Binding a CRM domain-containing protein with a helical minibinder

The target is a CRM domain-containing protein from an unclassified member of Candidatus Bathyarchaeota. Its site spans a helix rich in arginine and lysine, a second helix, and the exposed edge of a sheet with its neighboring loops. All structures and binding outcomes here are computed predictions, and none comes from an experiment.

Target sequence: MSQVRNDQTLSNEPRKNPKKKRFHRLKRRSSNLKPKIWIGKTGVTDALIEQLNKQLKSDKLVKVKTQKVAIANKDLLEITKIVAVATKSSIVDVRGSTFTLYKPKTSTGNKKSTK

Starting binder, 79 residues: SEDEIMEFIRINMKNFLEFLKEEEEEEEEEEEEEEEEEEEEEEMEEEMSEYSEFLADFYAEASGVSKKEFLSFAKKVLN

Backbone model:
Amino acid sequence: MSQVRNDQTLSNEPRKNPKKKRFHRLKRRSSNLKPKIWIGKTGVTDALIEQLNKQLKSDKLVKVKTQKVAIANKDLLEITKIVAVATKSSIVDVRGSTFTLYKPKTSTGNKKSTK
Amino acid sequence: SEDEIMEFIRINMKNFLEFLKEEEEEEEEEEEEEEEEEEEEEEMEEEMSEYSEFLADFYAEASGVSKKEFLSFAKKVLN
């Protein structure tokens, strides 16, 4: 039986900010979402972007479903990239045929100027 | 192109930074105030780094840009 005392090379490593896993929680929220917007054979259109912009203002976190007719594997990632830039939103998760976008709500009080 | 990558990064990282600020407000009741100035900065940097790694993985698969190249652009945007 090894009697060696606890080696005294202390792994004294207090993490200052333990477990600030806000992104992980955001992805968890996204996995529980139901898709609200669908992309079909017409692909990414101005009408789709307008619809998505309205939804993002309301919900901040929105899941989009791309229908099979609209995608191949790489097309999903390309569609996700295009839509995120067009809506000025952030990609949270891409899985299966869906992707989830996040856009923070602008401060209230003053209406932001229409642009 | 470099301009496209930088635009993508700016959009995604800006919104994520705002997300972190909103979550911080929510957690304030949970965390009693401490020396939060420095800890907040480290915490944000870790979270931003994690998110940039996610974006790097995504962009490499979507567009073929190497993760190393993407992350170098991300550092430019953040600084």

The binder meets the site with its first two helices. Each step makes one or more replacements in the working design, meaning the best binder so far, and is compared with it.

We begin with N15A in binder helix 1. The asparagine hydrogen-bonds to target S90 and the backbone of K88, and rests against P104. The binder with N15A is predicted to match the working design, which stays as it is. Alanine nestles against target S89 and S90, while binder Y51 gains a hydrogen bond to S90, perhaps offsetting the bonds lost.

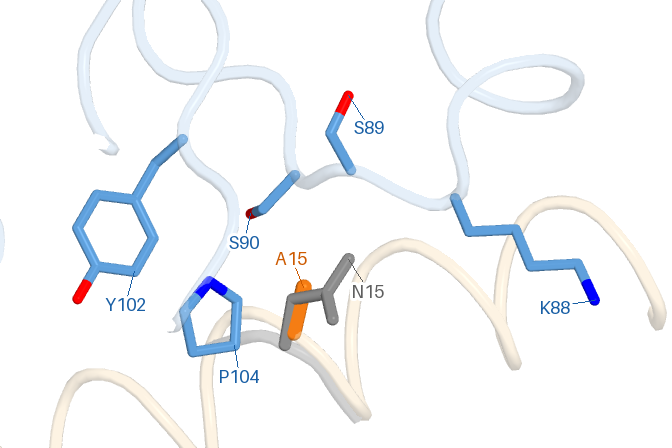
N15A beside target K88, S89, S90 and P104, with the old side chain gray, the new one orange and target residues blue. These views use one predicted model apiece and draw its polar contacts as dashes; the discussion ignores those that don't recur across predictions.

Next comes E22M, also in helix 1, where the glutamate forms a salt bridge with target K60 and a hydrogen bond with Y102. If E22M is introduced, binding is expected to stay about the same, so it is not kept. Methionine gives up both polar links and leans on target P104. Exposed polar bonds compete with water, so a nonpolar contact may be a fair exchange.

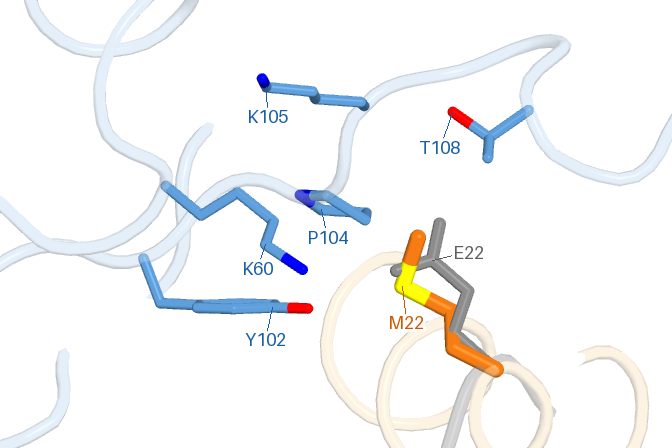
E22M near target K60, Y102 and P104, with the old binder laid onto the new pose.

The third step combines N15P, K21I, E24V and E45R. Of the original residues, N15 bonds to target K88 and S90, E24 grazes target R22, and K21 and E45 have no lasting partner. On this prediction, the set would make binding far weaker, and it is dropped. No reliable bound arrangement emerges. Proline is a plausible cause, since it lacks the backbone hydrogen a helix needs, but this step cannot separate the replacements.

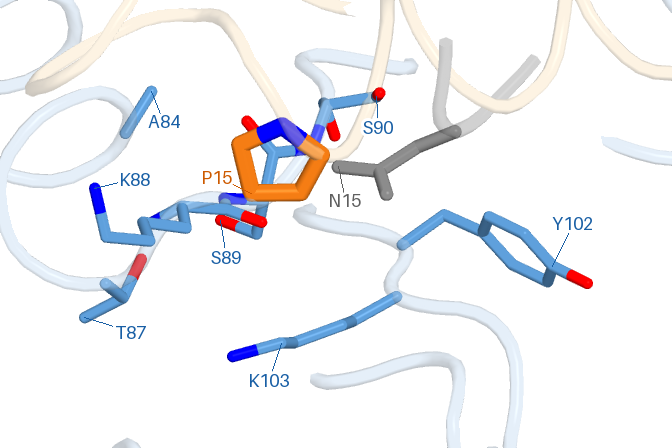
N15P near target K88, S89 and S90, with the variant laid onto the earlier design's pose.

E27T replaces a helix 1 glutamate that pairs with target R25. With E27T, the binder is modelled to grip the target about as well as before, and the glutamate stays. Threonine makes no steady contact, which suggests that this salt bridge adds little, possibly because binder E23 also reaches R25.

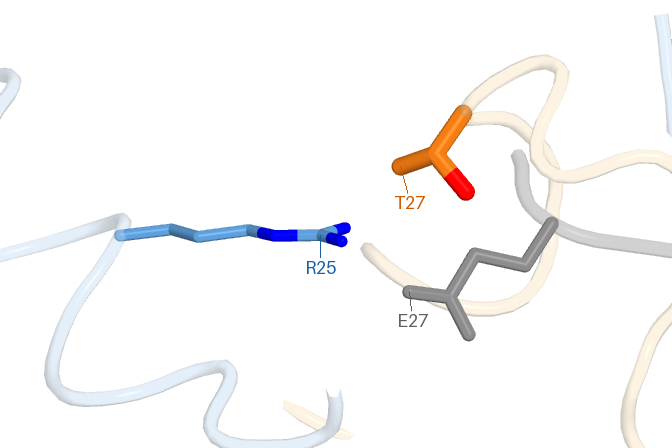
E27T and target R25, with the old binder laid onto the new pose.

E25K reverses the charge of a helix 1 residue with no regular target partner. The computed verdict is that it is inconsequential, and it is set aside. Lysine finds no partner either, and a side chain left in solvent can often take either charge.

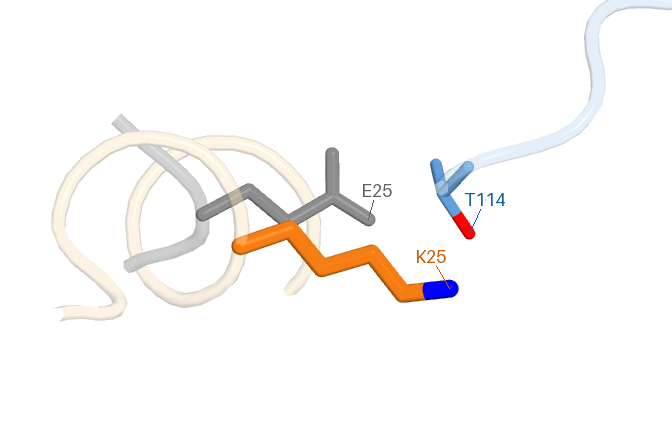
E25K, shown with target T114.

The sixth step brings E31N in a binder loop, E42K in helix 2, and K68S and E69T in helix 3. None of the original residues holds a steady contact with the target. This variant's affinity is estimated to be higher than that of the working design, and all four replacements are carried forward. The new side chains also stay clear of the target, so contacts do not explain the gain. Reducing the binder's crowded negative charge may help its fold, but no single replacement can be credited.

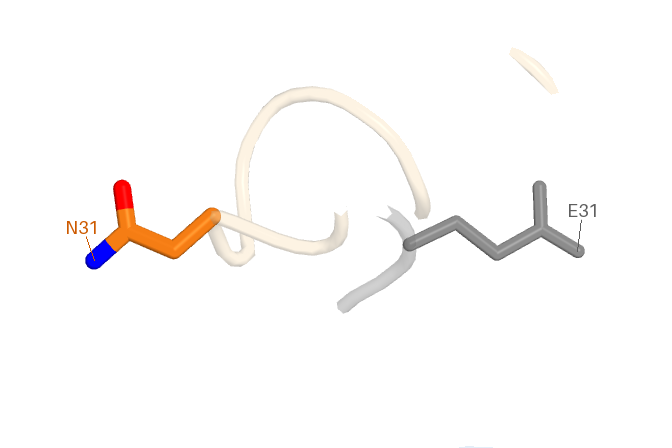
E31N, with the old binder laid onto the new pose and no target residue close enough to draw.

E61R changes a helix 2 glutamate that lies against target L77. The binder with E61R is predicted to perform much like the working design, so the replacement is not adopted. Arginine only brushes L77. Leucine offers no charge to pair with, which may be why the reversal matters so little.

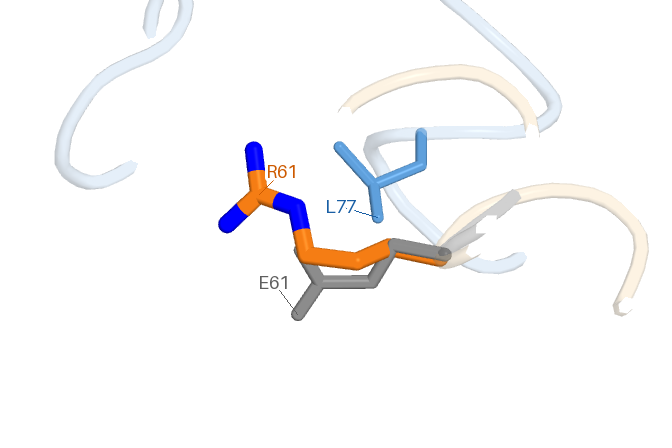
E61R beside target L77.

N15A now returns in the updated working design, where the asparagine still bonds to target K88 and S90 and touches P104. If alanine is introduced here, binding is again expected to hold about level, and N15 remains. Alanine once more meets target S89 and S90, and binder Y51 once more bonds to S90. The repeat supports the inference that the asparagine's hydrogen bonds are replaceable.

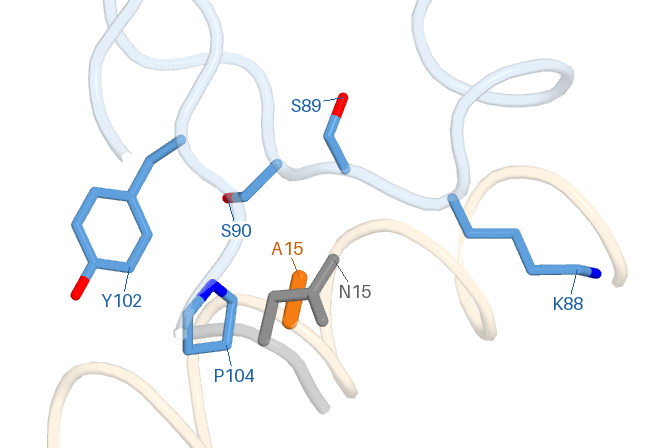
N15A in the updated design, near target K88, S89, S90 and P104.

The ninth step joins F8M, F19R, E23D and E50H. Binder F8 sits against target K81 and I91, F19 against R22, L26 and Y102, and E23 against R22, while E50 has no steady contact. On this prediction, these replacements would weaken binding greatly, and they are discarded. The model cannot place the variant with confidence. Two aromatic rings disappear, and F19R puts a positive charge near target R22. Either could hurt, though neither is tested alone.

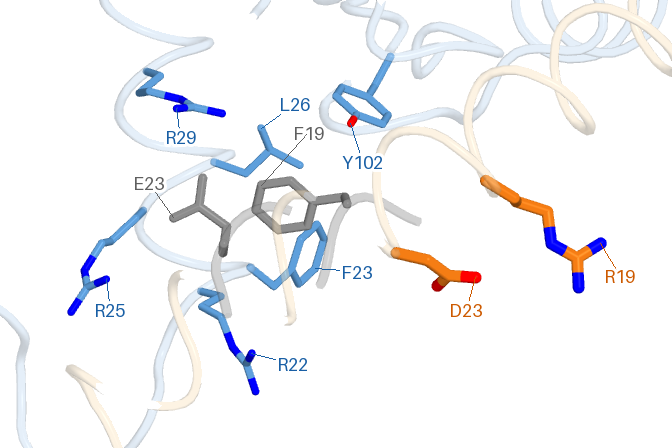
F19R and E23D near target R22, R25, L26 and Y102, with the variant laid onto the earlier design's pose.

F8Y adds just a hydroxyl to the helix 1 ring that contacts target K81 and I91. With F8Y, the binder is predicted to grip the target far less well, so phenylalanine stays. Tyrosine keeps I91 but touches target V85 in place of K81, and binder I11 loses its hold on V85 and S89. The likely reading is a snug, nonpolar spot where a longer, more polar ring disturbs its neighbors.

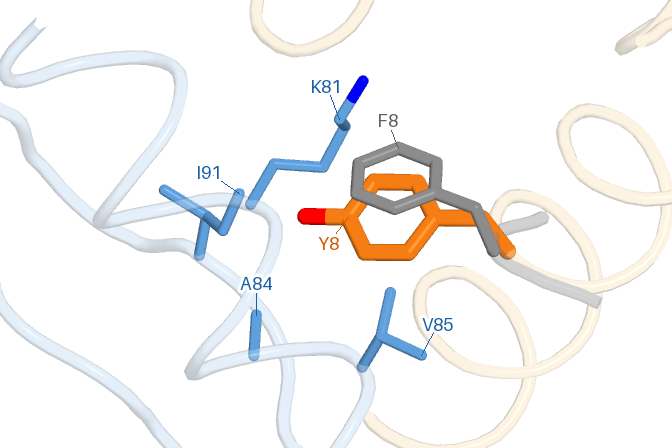
F8Y among target K81, A84, V85 and I91.

The next step makes I11V, L20K, E32A and E61L. Binder I11 lies against target V85, K88 and S89, L20 touches R22 and bonds to it through its backbone, E61 meets L77, and the loop residue E32 has no steady partner. The computed verdict is strongly detrimental, and the set is left behind. There is no dependable complex to inspect. Valine may underfill the space at position 11, or lysine may repel target R22, but the causes remain entangled.

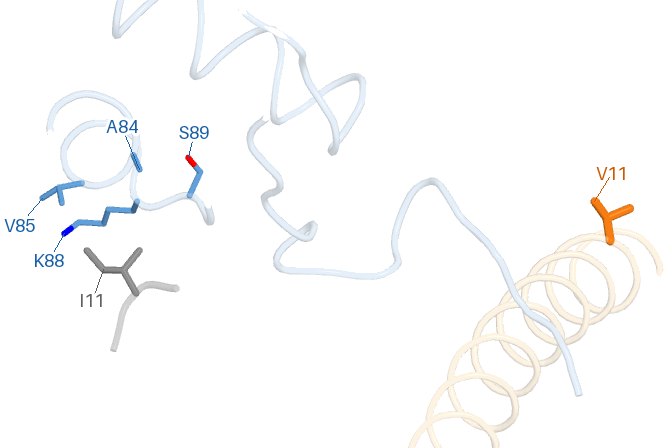
I11V near target V85, K88 and S89, with the variant laid onto the earlier design's pose.

Then come N15E, F16L, E47A and A62R. Binder N15 bonds to target K88 and S90, F16 touches F23, and A62 touches L77. Binder E47 forms a salt bridge with target R22 and hydrogen-bonds to the backbone of R22 and F23. The variant's affinity is estimated to be far lower than that of the working design, which is retained. Its position on the target is uncertain. Alanine cannot make the polar links of E47, and arginine may crowd target L77, though the blame cannot be assigned.

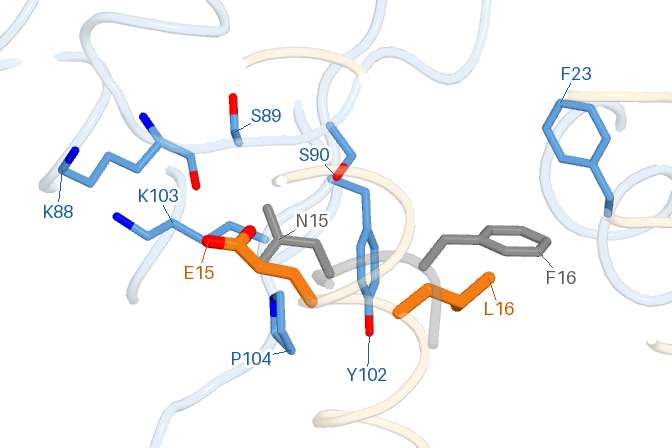
N15E and F16L near target F23, K88, S90 and P104, with the variant laid onto the earlier design's pose.

E34Q neutralizes a helix 2 glutamate with no lasting target contact. The binder with E34Q is predicted to be on a par with the working design, and is not taken further. Glutamine stays off the target too, though binder E24 gains a salt bridge with target R22. Evidently, removing a negative charge does not always help.

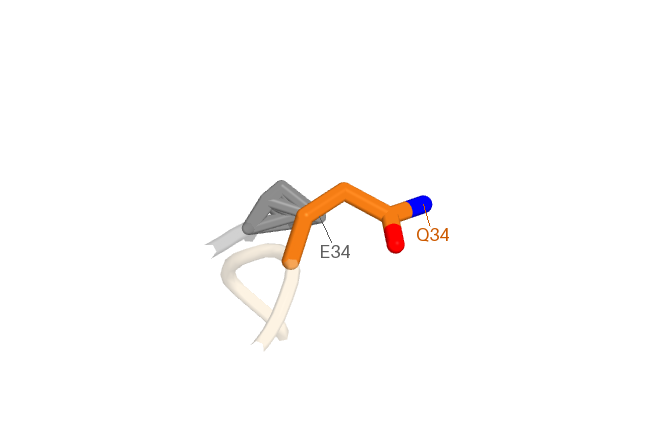
E34Q, with no target residue close enough to draw.

The following step combines F19I, E23G, E43S and F54D. Binder F19 contacts target R22, L26 and Y102, E23 touches R22, E43 pairs with K20, and F54 rests on F23, I91 and V92. If these are introduced, binding is expected to weaken sharply, so none is kept. The binder shifts on the target. Isoleucine keeps L26 and Y102 but loses R22, glycine and serine make no steady contact, and aspartate only skims target F23 and K27. A charge facing a hydrophobic patch is a likely liability, as is glycine within a helix, but neither is isolated.

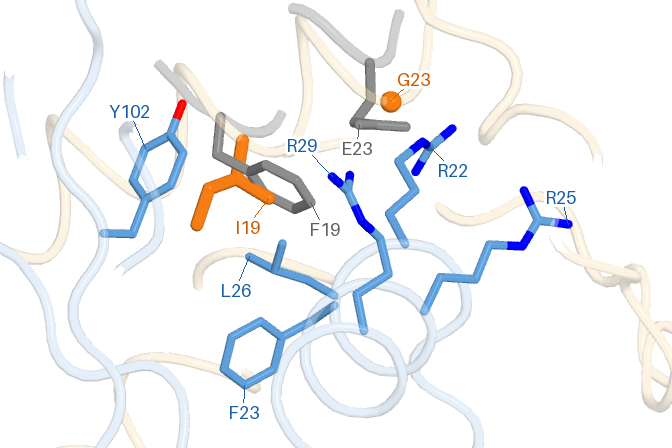
F19I and E23G near target R22, R25, L26 and Y102.

E24V, seen earlier in a combination, now appears alone. The helix 1 glutamate only grazes target R22. On this prediction, E24V would make binding stronger, and it joins the working design. Valine has just as little contact, but binder E23 gains a salt bridge with target R25, and binder E27 one with R22. Meanwhile, binder E43 lets go of target K20, and L20 loses its backbone bond to R22. The benefit seems indirect, perhaps because thinning the glutamate cluster lets the remaining ones pair more effectively.

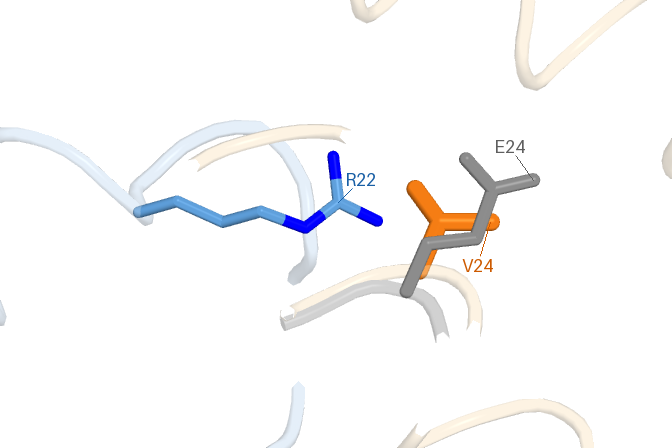
E24V beside target R22.

E47N replaces the helix 2 glutamate that lies along target K20 and R22, bonds to their backbone and forms a salt bridge with R22. With E47N, the binder is modelled to grip the target less well, and glutamate is retained. Asparagine hydrogen-bonds to the backbone of target K20, R22 and F23, but the salt bridge and close packing are gone. Hydrogen bonding alone appears insufficient without the glutamate's charge and reach.

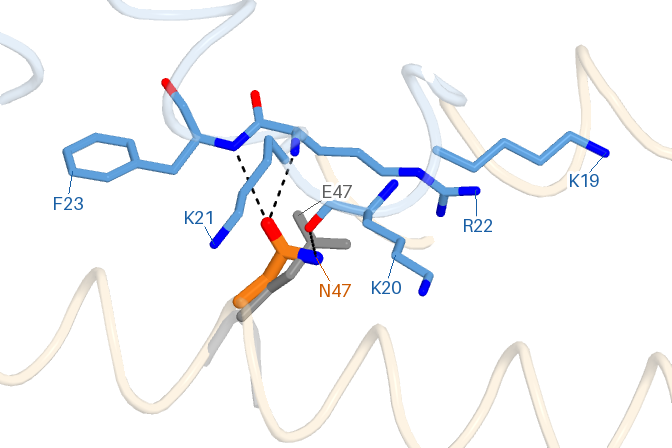
E47N beside target K20, K21, R22 and F23.

The best design overall carries E24V, E31N, E42K, K68S and E69T. It is predicted to bind far better than the starting binder, with a confidently modelled interface.

Final sequence: SEDEIMEFIRINMKNFLEFLKEEVEEEEEENEEEEEEEEEEKEMEEEMSEYSEFLADFYAEASGVSKSTFLSFAKKVLN

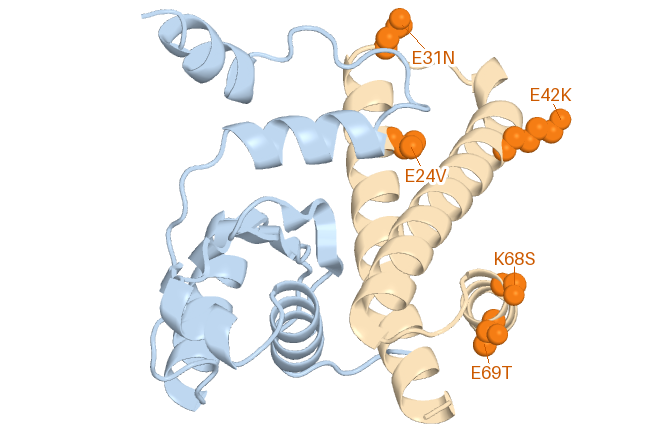
The final complex, with the target pale blue, the binder pale orange and the side chains that differ from the start as orange spheres.

For this target, the predictions favor a hydrophobic center bordered by acidic side chains. Binder F8, I11, F16, F19, F54 and F58 cover target F23, L26, L77, V85, I91, V92 and V94, while binder N12 and Y51 hydrogen-bond to the backbone of target I91. The clearest single-position evidence favors phenylalanine over tyrosine at binder position 8, and glutamate over asparagine at 47, facing target R22. Support for the other central residues comes only from their contacts or from combined replacements.

The rim is more forgiving. Binder positions 15, 22, 25, 27, 34 and 61 each accept a replacement with little predicted effect, and valine is preferred to glutamate at 24. The predictions argue against added bulk and polarity at position 8 and, more tentatively, against charges in the hydrophobic center or proline and glycine within helix 1. With that center intact, the predicted gains come from positions that touch the target little or not at all.